A binder at this site has a mixed surface to cover. Leucines and aromatic rings offer greasy patches to bury, but they lie among arginines, glutamates and histidines, which are costly to shield from water without a polar partner. The target is a TetR family transcriptional regulator C-terminal domain-containing protein from Streptomyces, and the binder is a helical miniprotein of 66 residues.

Target sequence: MAALHTTLTAENLQPGSVLHTWFRDRGRALRTHLSDLFTRAVADGSVRPGLDPVVLAAETAAFLEGAHLLWLLDPEQVDLVGIHRSYFEGLAARLRP

Starting binder: MSEKIEELKKILKKNLKSEKLREMYKLVDWIDDNYPSDSIPYQLFEAFIVEKAIDIIIDEKLEEEQ

This is the structural model for those sequences.
């Protein structure tokens, strides 16, 4: 399913394909959820103001999806824990009020 | 503590003979060790990872049936 899910996503990039709307809507749901997390964190003071929650959500989703794709393709060379550590440590520094 | 992450760790522990699922367990354990469950990094990870881990488990079970 992990490799199949990634393959089906790539095969359904064209509008009008059988599963295009399904993958698009799932991606929108993830990005909306992440955007709400960032928006709430800015409102409660745990994340600095002035950052764009929609852009941050898209950046984070792109990293998470890309990291998994690269790891599935090359588990011997892609350090799954290391790339997540590097990304989240950098993100935490950017978000600090 | 996230209930979703706790259940995921239980499922991954049942499948540690798989190299991919061992790496996934290490990742889940790392986030749980380094971030509180109410932190932004933890919540971002949780929103993404549970479905991806389940997909790998399903792939591995389907391959075992071959």
């Amino acid at each position: 399913m992990a490799a199949l899910h990634t393959t089906l996503t790539a095969e359904n990039l064209q509008p009008g394909s059988v599963l295009h709307t399904w993958f698009r809507d799932r991606g929108r749901a993830l990005r909306t959820h992440l955007s709400d997390l960032f928006t709430r964190a800015v409102a409660d003071g745990s994340v600095r103001p002035g950052l764009d929650p929609v852009v941050l959500a898209a950046e984070t989703a792109a990293f998470l999806e890309g990291a998994h794709l690269l790891w599935l393709l090359d588990p011997e060379q892609v350090d799954l824990v290391g790339i997540h550590r590097s990304y989240f440590e950098g993100l935490a520094a950017r978000l600090r009020p | 503590m996230s209930e979703k992450i706790e259940e995921l760790k239980k499922i991954l522990k049942k499948n540690l003979k798989s190299e991919k699922l061992r790496e996934m367990y290490k990742l889940v354990d790392w986030i749980d060790d380094n971030y509180p469950s109410d932190s932004i990094p933890y919540q971002l990870f949780e929103a993404f990872i549970v479905e991806k881990a389940i997909d790998i488990i399903i792939d591995e079970k389907l391959e075992e049936e071959q």

All structures and binding outcomes here come from a prediction model, and none is measured. Each trial alters the template, meaning the best design so far.

## Trial 1: position 55

With D to E at position 55, predicted affinity is similar to the template's. The longer acid, in the binder's third helix, leaves target M1 and A2 for H5, which also gains a hydrogen bond from binder K52. The exchange appears to be an even one, and the template keeps D55.

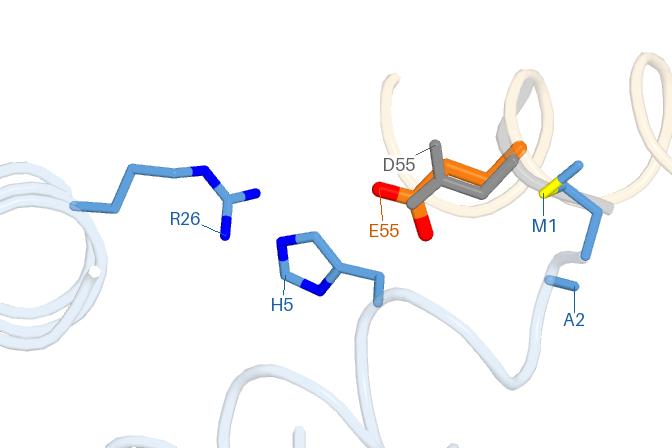
D to E at position 55 near target M1, A2, H5 and R26, with the old side chain gray, the new one orange and target residues blue. The close-ups each come from a single predicted structure, whose polar contacts are dashed; the text follows the consensus of the predictions, so the two can differ.

## Trial 2: positions 31 and 48

Per the model, I to Y at position 31 with F to R at position 48 probably impairs recognition. Binder I31 grazes target F88, while binder F48 rests against target L64, E65 and H68. The variant cannot be placed reliably. Burying a charge in place of the ring could be costly, but either replacement may be responsible, and neither stays.

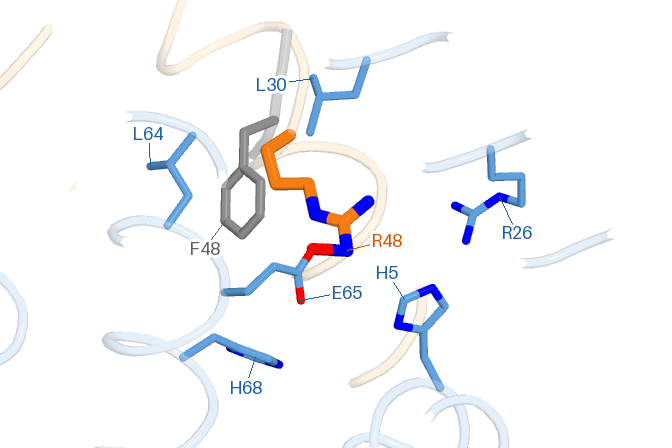
F to R at position 48, with target R26, L64, E65 and H68.

## Trial 3: position 23

If you replace E with T at position 23, predicted binding stays put. In the binder's second helix, threonine keeps the contact with target W71 and adds L80. The acid seems dispensable, but the template is unchanged.

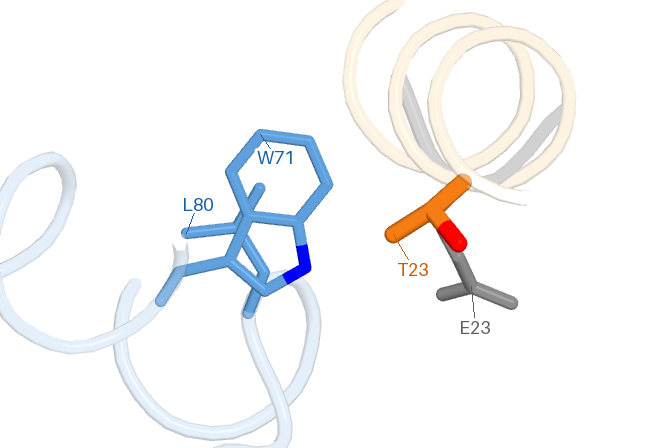
E to T at position 23, beside target W71 and L80.

## Trial 4: position 48

The variant with F to Y at position 48 has much the same computed affinity as the template. Tyrosine still lies against target L64 and E65 and hydrogen-bonds to the L64 backbone, but gives up H68. Binder K52 gains a hydrogen bond to target H5. With no net benefit, F48 remains.

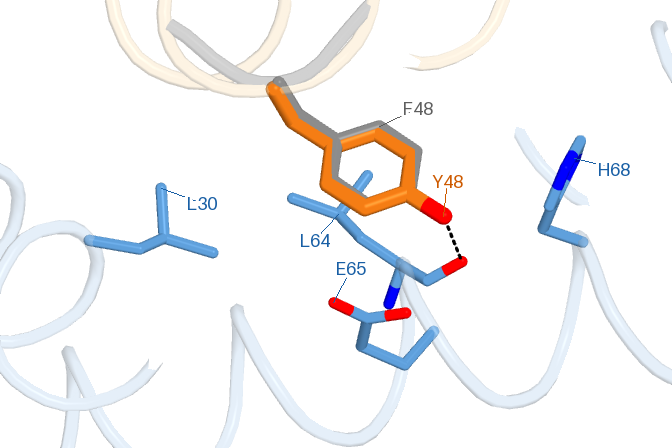
F to Y at position 48, among target L30, L64, E65 and H68.

## Trial 5: positions 23 and 30

The model suggests that E to M at position 23 with W to Y at position 30 leaves recognition intact. Methionine still touches target W71. The smaller ring at 30 keeps target V81 and R85 but loses H84 and F88, which binder F45 and I31 pick up, perhaps in compensation. Neither replacement is adopted.

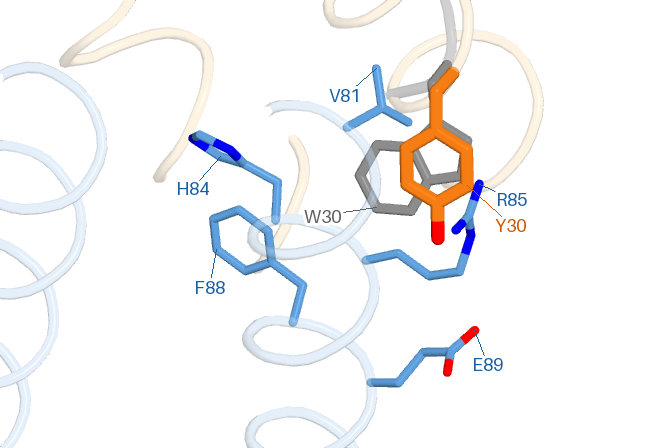
W to Y at position 30, with target V81, H84, R85 and F88.

## Trial 6: positions 40 and 56

Make I to L at position 40 and I to L at position 56, and predicted binding rises sharply. Binder L40 adds target L37 to the existing F38 and A41 contacts, while binder L56 stays on target W71. Binder L44 also reaches target L37 and binder A47 meets target H33, though binder W30 loses target F88.

Leucine branches farther from the backbone than isoleucine and favors helices more, so both fit and stability may improve. The credit cannot be divided, and both replacements enter the template.

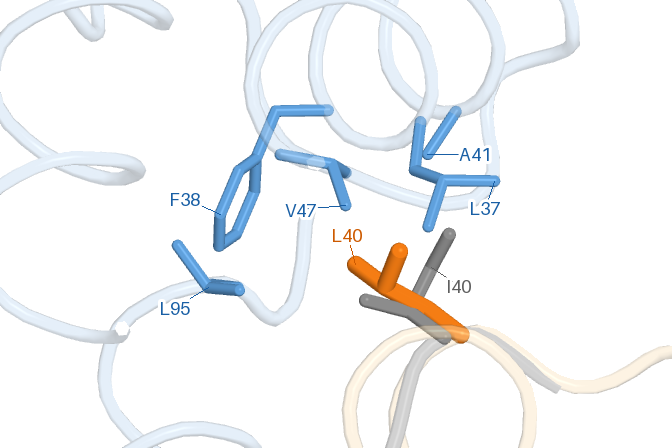
I to L at position 40, near target L37, F38 and A41.

## Trial 7: position 51

For E to D at position 51, modelled affinity is close to the template's. The shorter acid loses the salt bridge to target R26 and finds no lasting substitute, suggesting that this pairing contributes little. E51 stays.

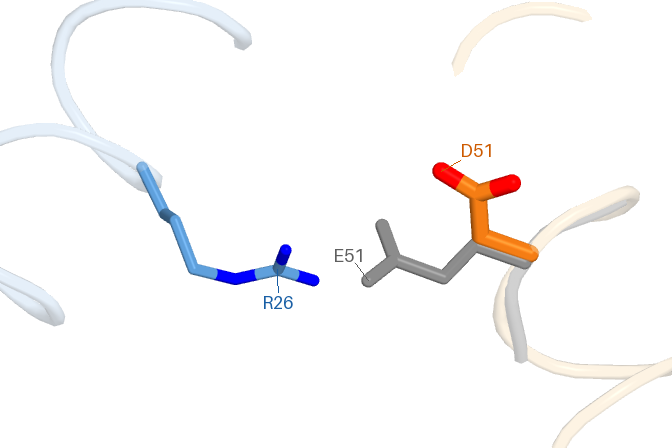
E to D at position 51, with target R26.

## Trial 8: position 20

According to the model, K to W at position 20 severely weakens recognition. Lysine lies against target W71 and P75, whereas tryptophan touches A2, W71 and L72. New contacts form elsewhere, but binder M24 loses target W71 and binder F48 loses target H68. The bulky ring may unsettle its neighbors, and it is discarded.

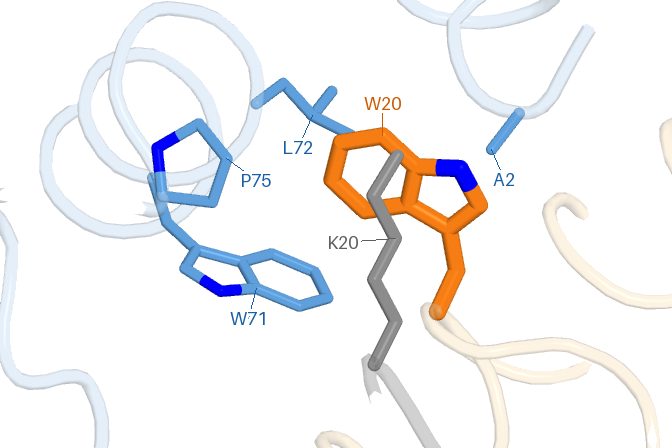
K to W at position 20, near target A2, W71, L72 and P75.

## Trial 9: position 40

Replace L with F at position 40, and expected binding falls steeply. The ring keeps target L37, F38 and A41 and reaches L95, but binder L44 and A47 lose their recent contacts with target L37 and H33. Phenylalanine may prop the helix away from the surface. The template keeps L40.

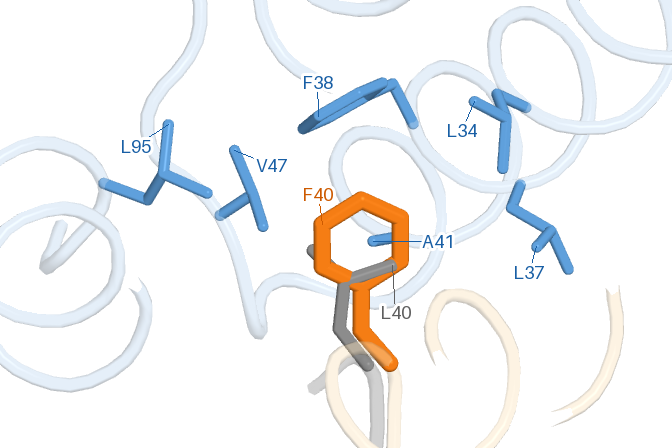
L to F at position 40, among target L37, F38, A41 and L95.

## Trial 10: position 55

D to N at position 55 gives a predicted affinity level with the template's. The amide touches target M1 as well as A2, while binder A47 slips off target H33. A negative charge seems optional here, and the replacement is not kept.

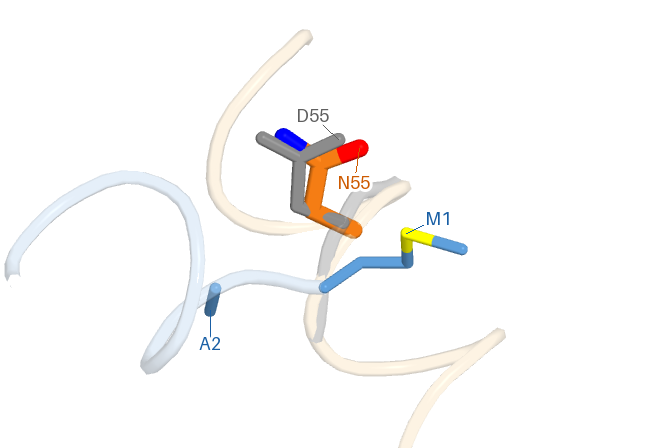
D to N at position 55, beside target M1 and A2.

## Trial 11: positions 20 and 51

In the model, K to E at position 20 with E to A at position 51 greatly impairs recognition. Binder E20 keeps target W71 but loses P75. Binder A51 has only a backbone hydrogen bond to target R26, whose salt bridge passes to binder D55. Again, binder M24 and F48 lose target W71 and H68.

Since trial 7 tolerates losing the salt bridge at 51, position 20 is the likelier cause, though it is not isolated. Both replacements are dropped.

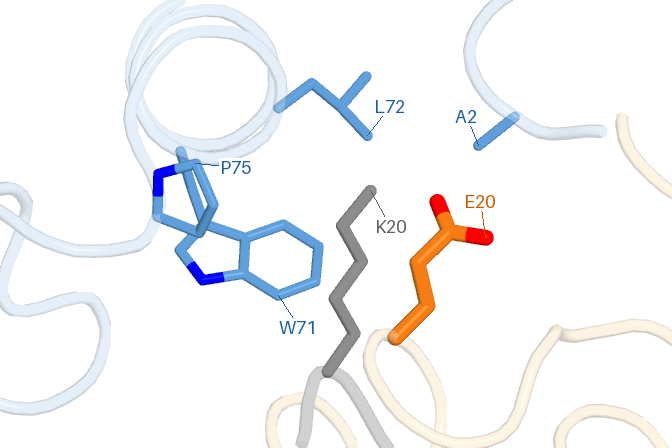
K to E at position 20, with target W71, L72 and P75.

## Trial 12: positions 20 and 52

If you combine K to F at position 20 with K to L at position 52, computed binding drops a long way. Binder F20 touches target H68, W71 and L72, while binder M24 and L56 both leave W71. Leucine at 52 keeps target H68 but cannot form lysine's salt bridge to E65. Either disruption could matter, and both lysines stay.

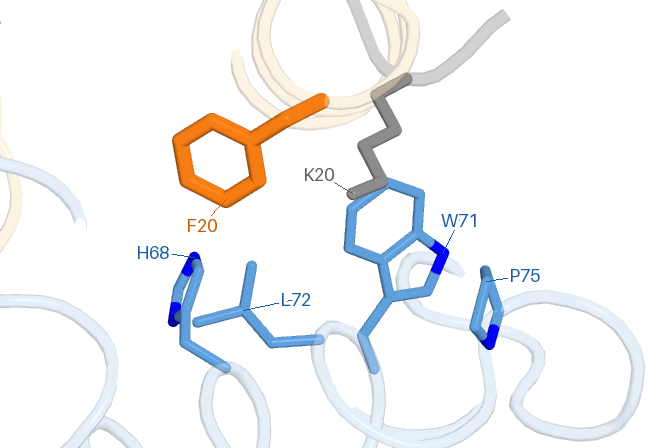
K to F at position 20, near target H68, W71, L72 and P75.

## Trial 13: positions 35 and 59

With Y to A at position 35 and D to G at position 59, predicted affinity is far below the template's. Binder Y35, in a loop, only brushes target F88 and E89, and alanine makes no lasting contact. Glycine gives up aspartate's hydrogen bonds to the backbone of target M1, A2 and A3, and may also loosen the binder's helix. The effects cannot be separated, and the pair is discarded.

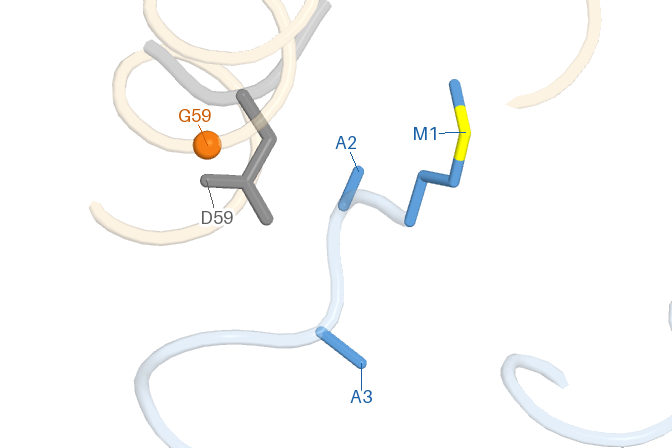
D to G at position 59, beside target M1, A2 and A3.

## Trial 14: position 62

Per the model, L to E at position 62 probably enhances recognition. Neither side chain, late in the third helix, keeps hold of the target, so contacts do not explain the gain. Glutamate may simply suit the solvent better. E62 joins the template.

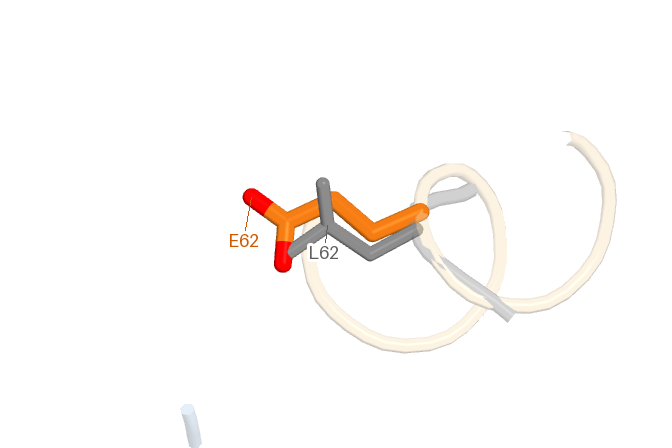
L to E at position 62, with no target residue near enough to draw.

## Trial 15: positions 20 and 44

Pair K to Q at position 20 with L to V at position 44, and predicted binding goes down heavily. Glutamine touches target W71, as lysine does. Valine keeps target L34, F38 and F88 but loses L37 and T60. An underfilled pocket is plausible, yet every other variant lacking binder K20 also fares badly. Neither replacement is kept.

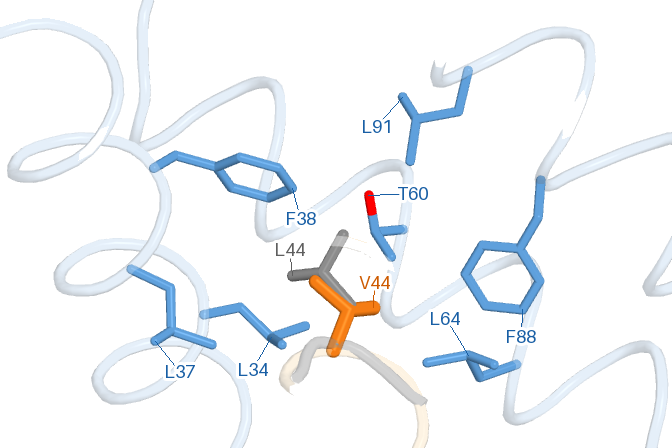
L to V at position 44, among target L34, L37, F38, T60 and F88.

## Trial 16: position 31

The variant with I to M at position 31 has higher modelled affinity than the template. Both side chains lie against target F88, but with methionine, binder W30 regains that ring too. The flexible, unbranched chain may let the neighbors settle together. M31 is carried forward.

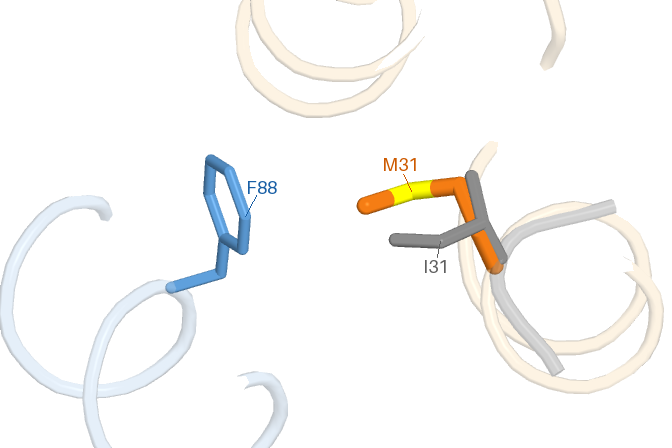
I to M at position 31, beside target F88.

## Trial 17: position 59

The model indicates that D to N at position 59 probably leaves recognition intact. In this template, binder D59 no longer has a lasting target contact. Asparagine touches target A2 to no clear benefit, so D59 remains.

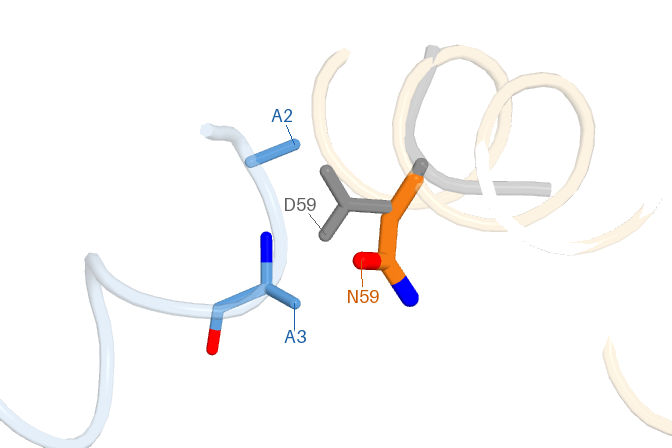
D to N at position 59, near target A2 and A3.

## What this target wants

The best design is the template from trial 16, carrying L40, L56, E62 and M31. It is predicted to bind far better than the start, with a confidently modelled interface.

Final binder: MSEKIEELKKILKKNLKSEKLREMYKLVDWMDDNYPSDSLPYQLFEAFIVEKAIDLIIDEKEEEEQ

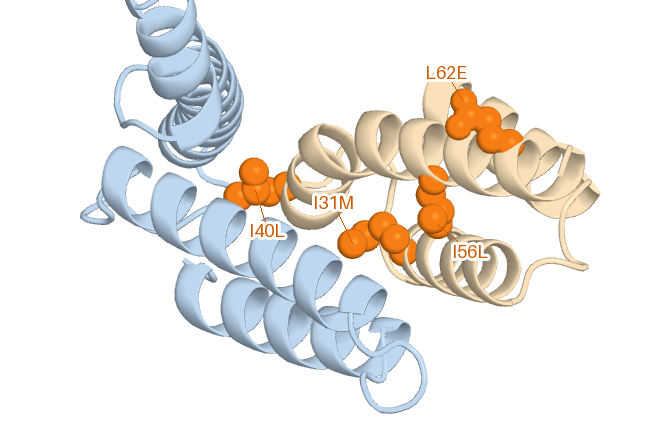
The final complex, with the target pale blue, the binder pale orange and side chains that differ from the start as orange spheres.

The predictions favor well-fitted hydrophobic side chains. Binder L40 and L44 cover the patch around target L37 and F38. Binder L27, W30, M31 and F45 cover the stretch from target L80 to F88, with methionine preferred to isoleucine at 31. An aromatic ring at binder position 48, F or Y, suits target L64 and E65.

Around target W71, the predictions favor keeping binder K20, M24 and L56, with K52 nearby pairing with target E65. Binder positions 23, 51 and 55 tolerate the single replacements tried, and position 62 does better with glutamate than leucine.

Avoid extra bulk at positions 20 and 40, where added contacts accompany much weaker predicted binding. Arginine at 48, valine at 44, leucine at 52 and glycine at 59 also warrant caution, though each is tested only alongside another replacement.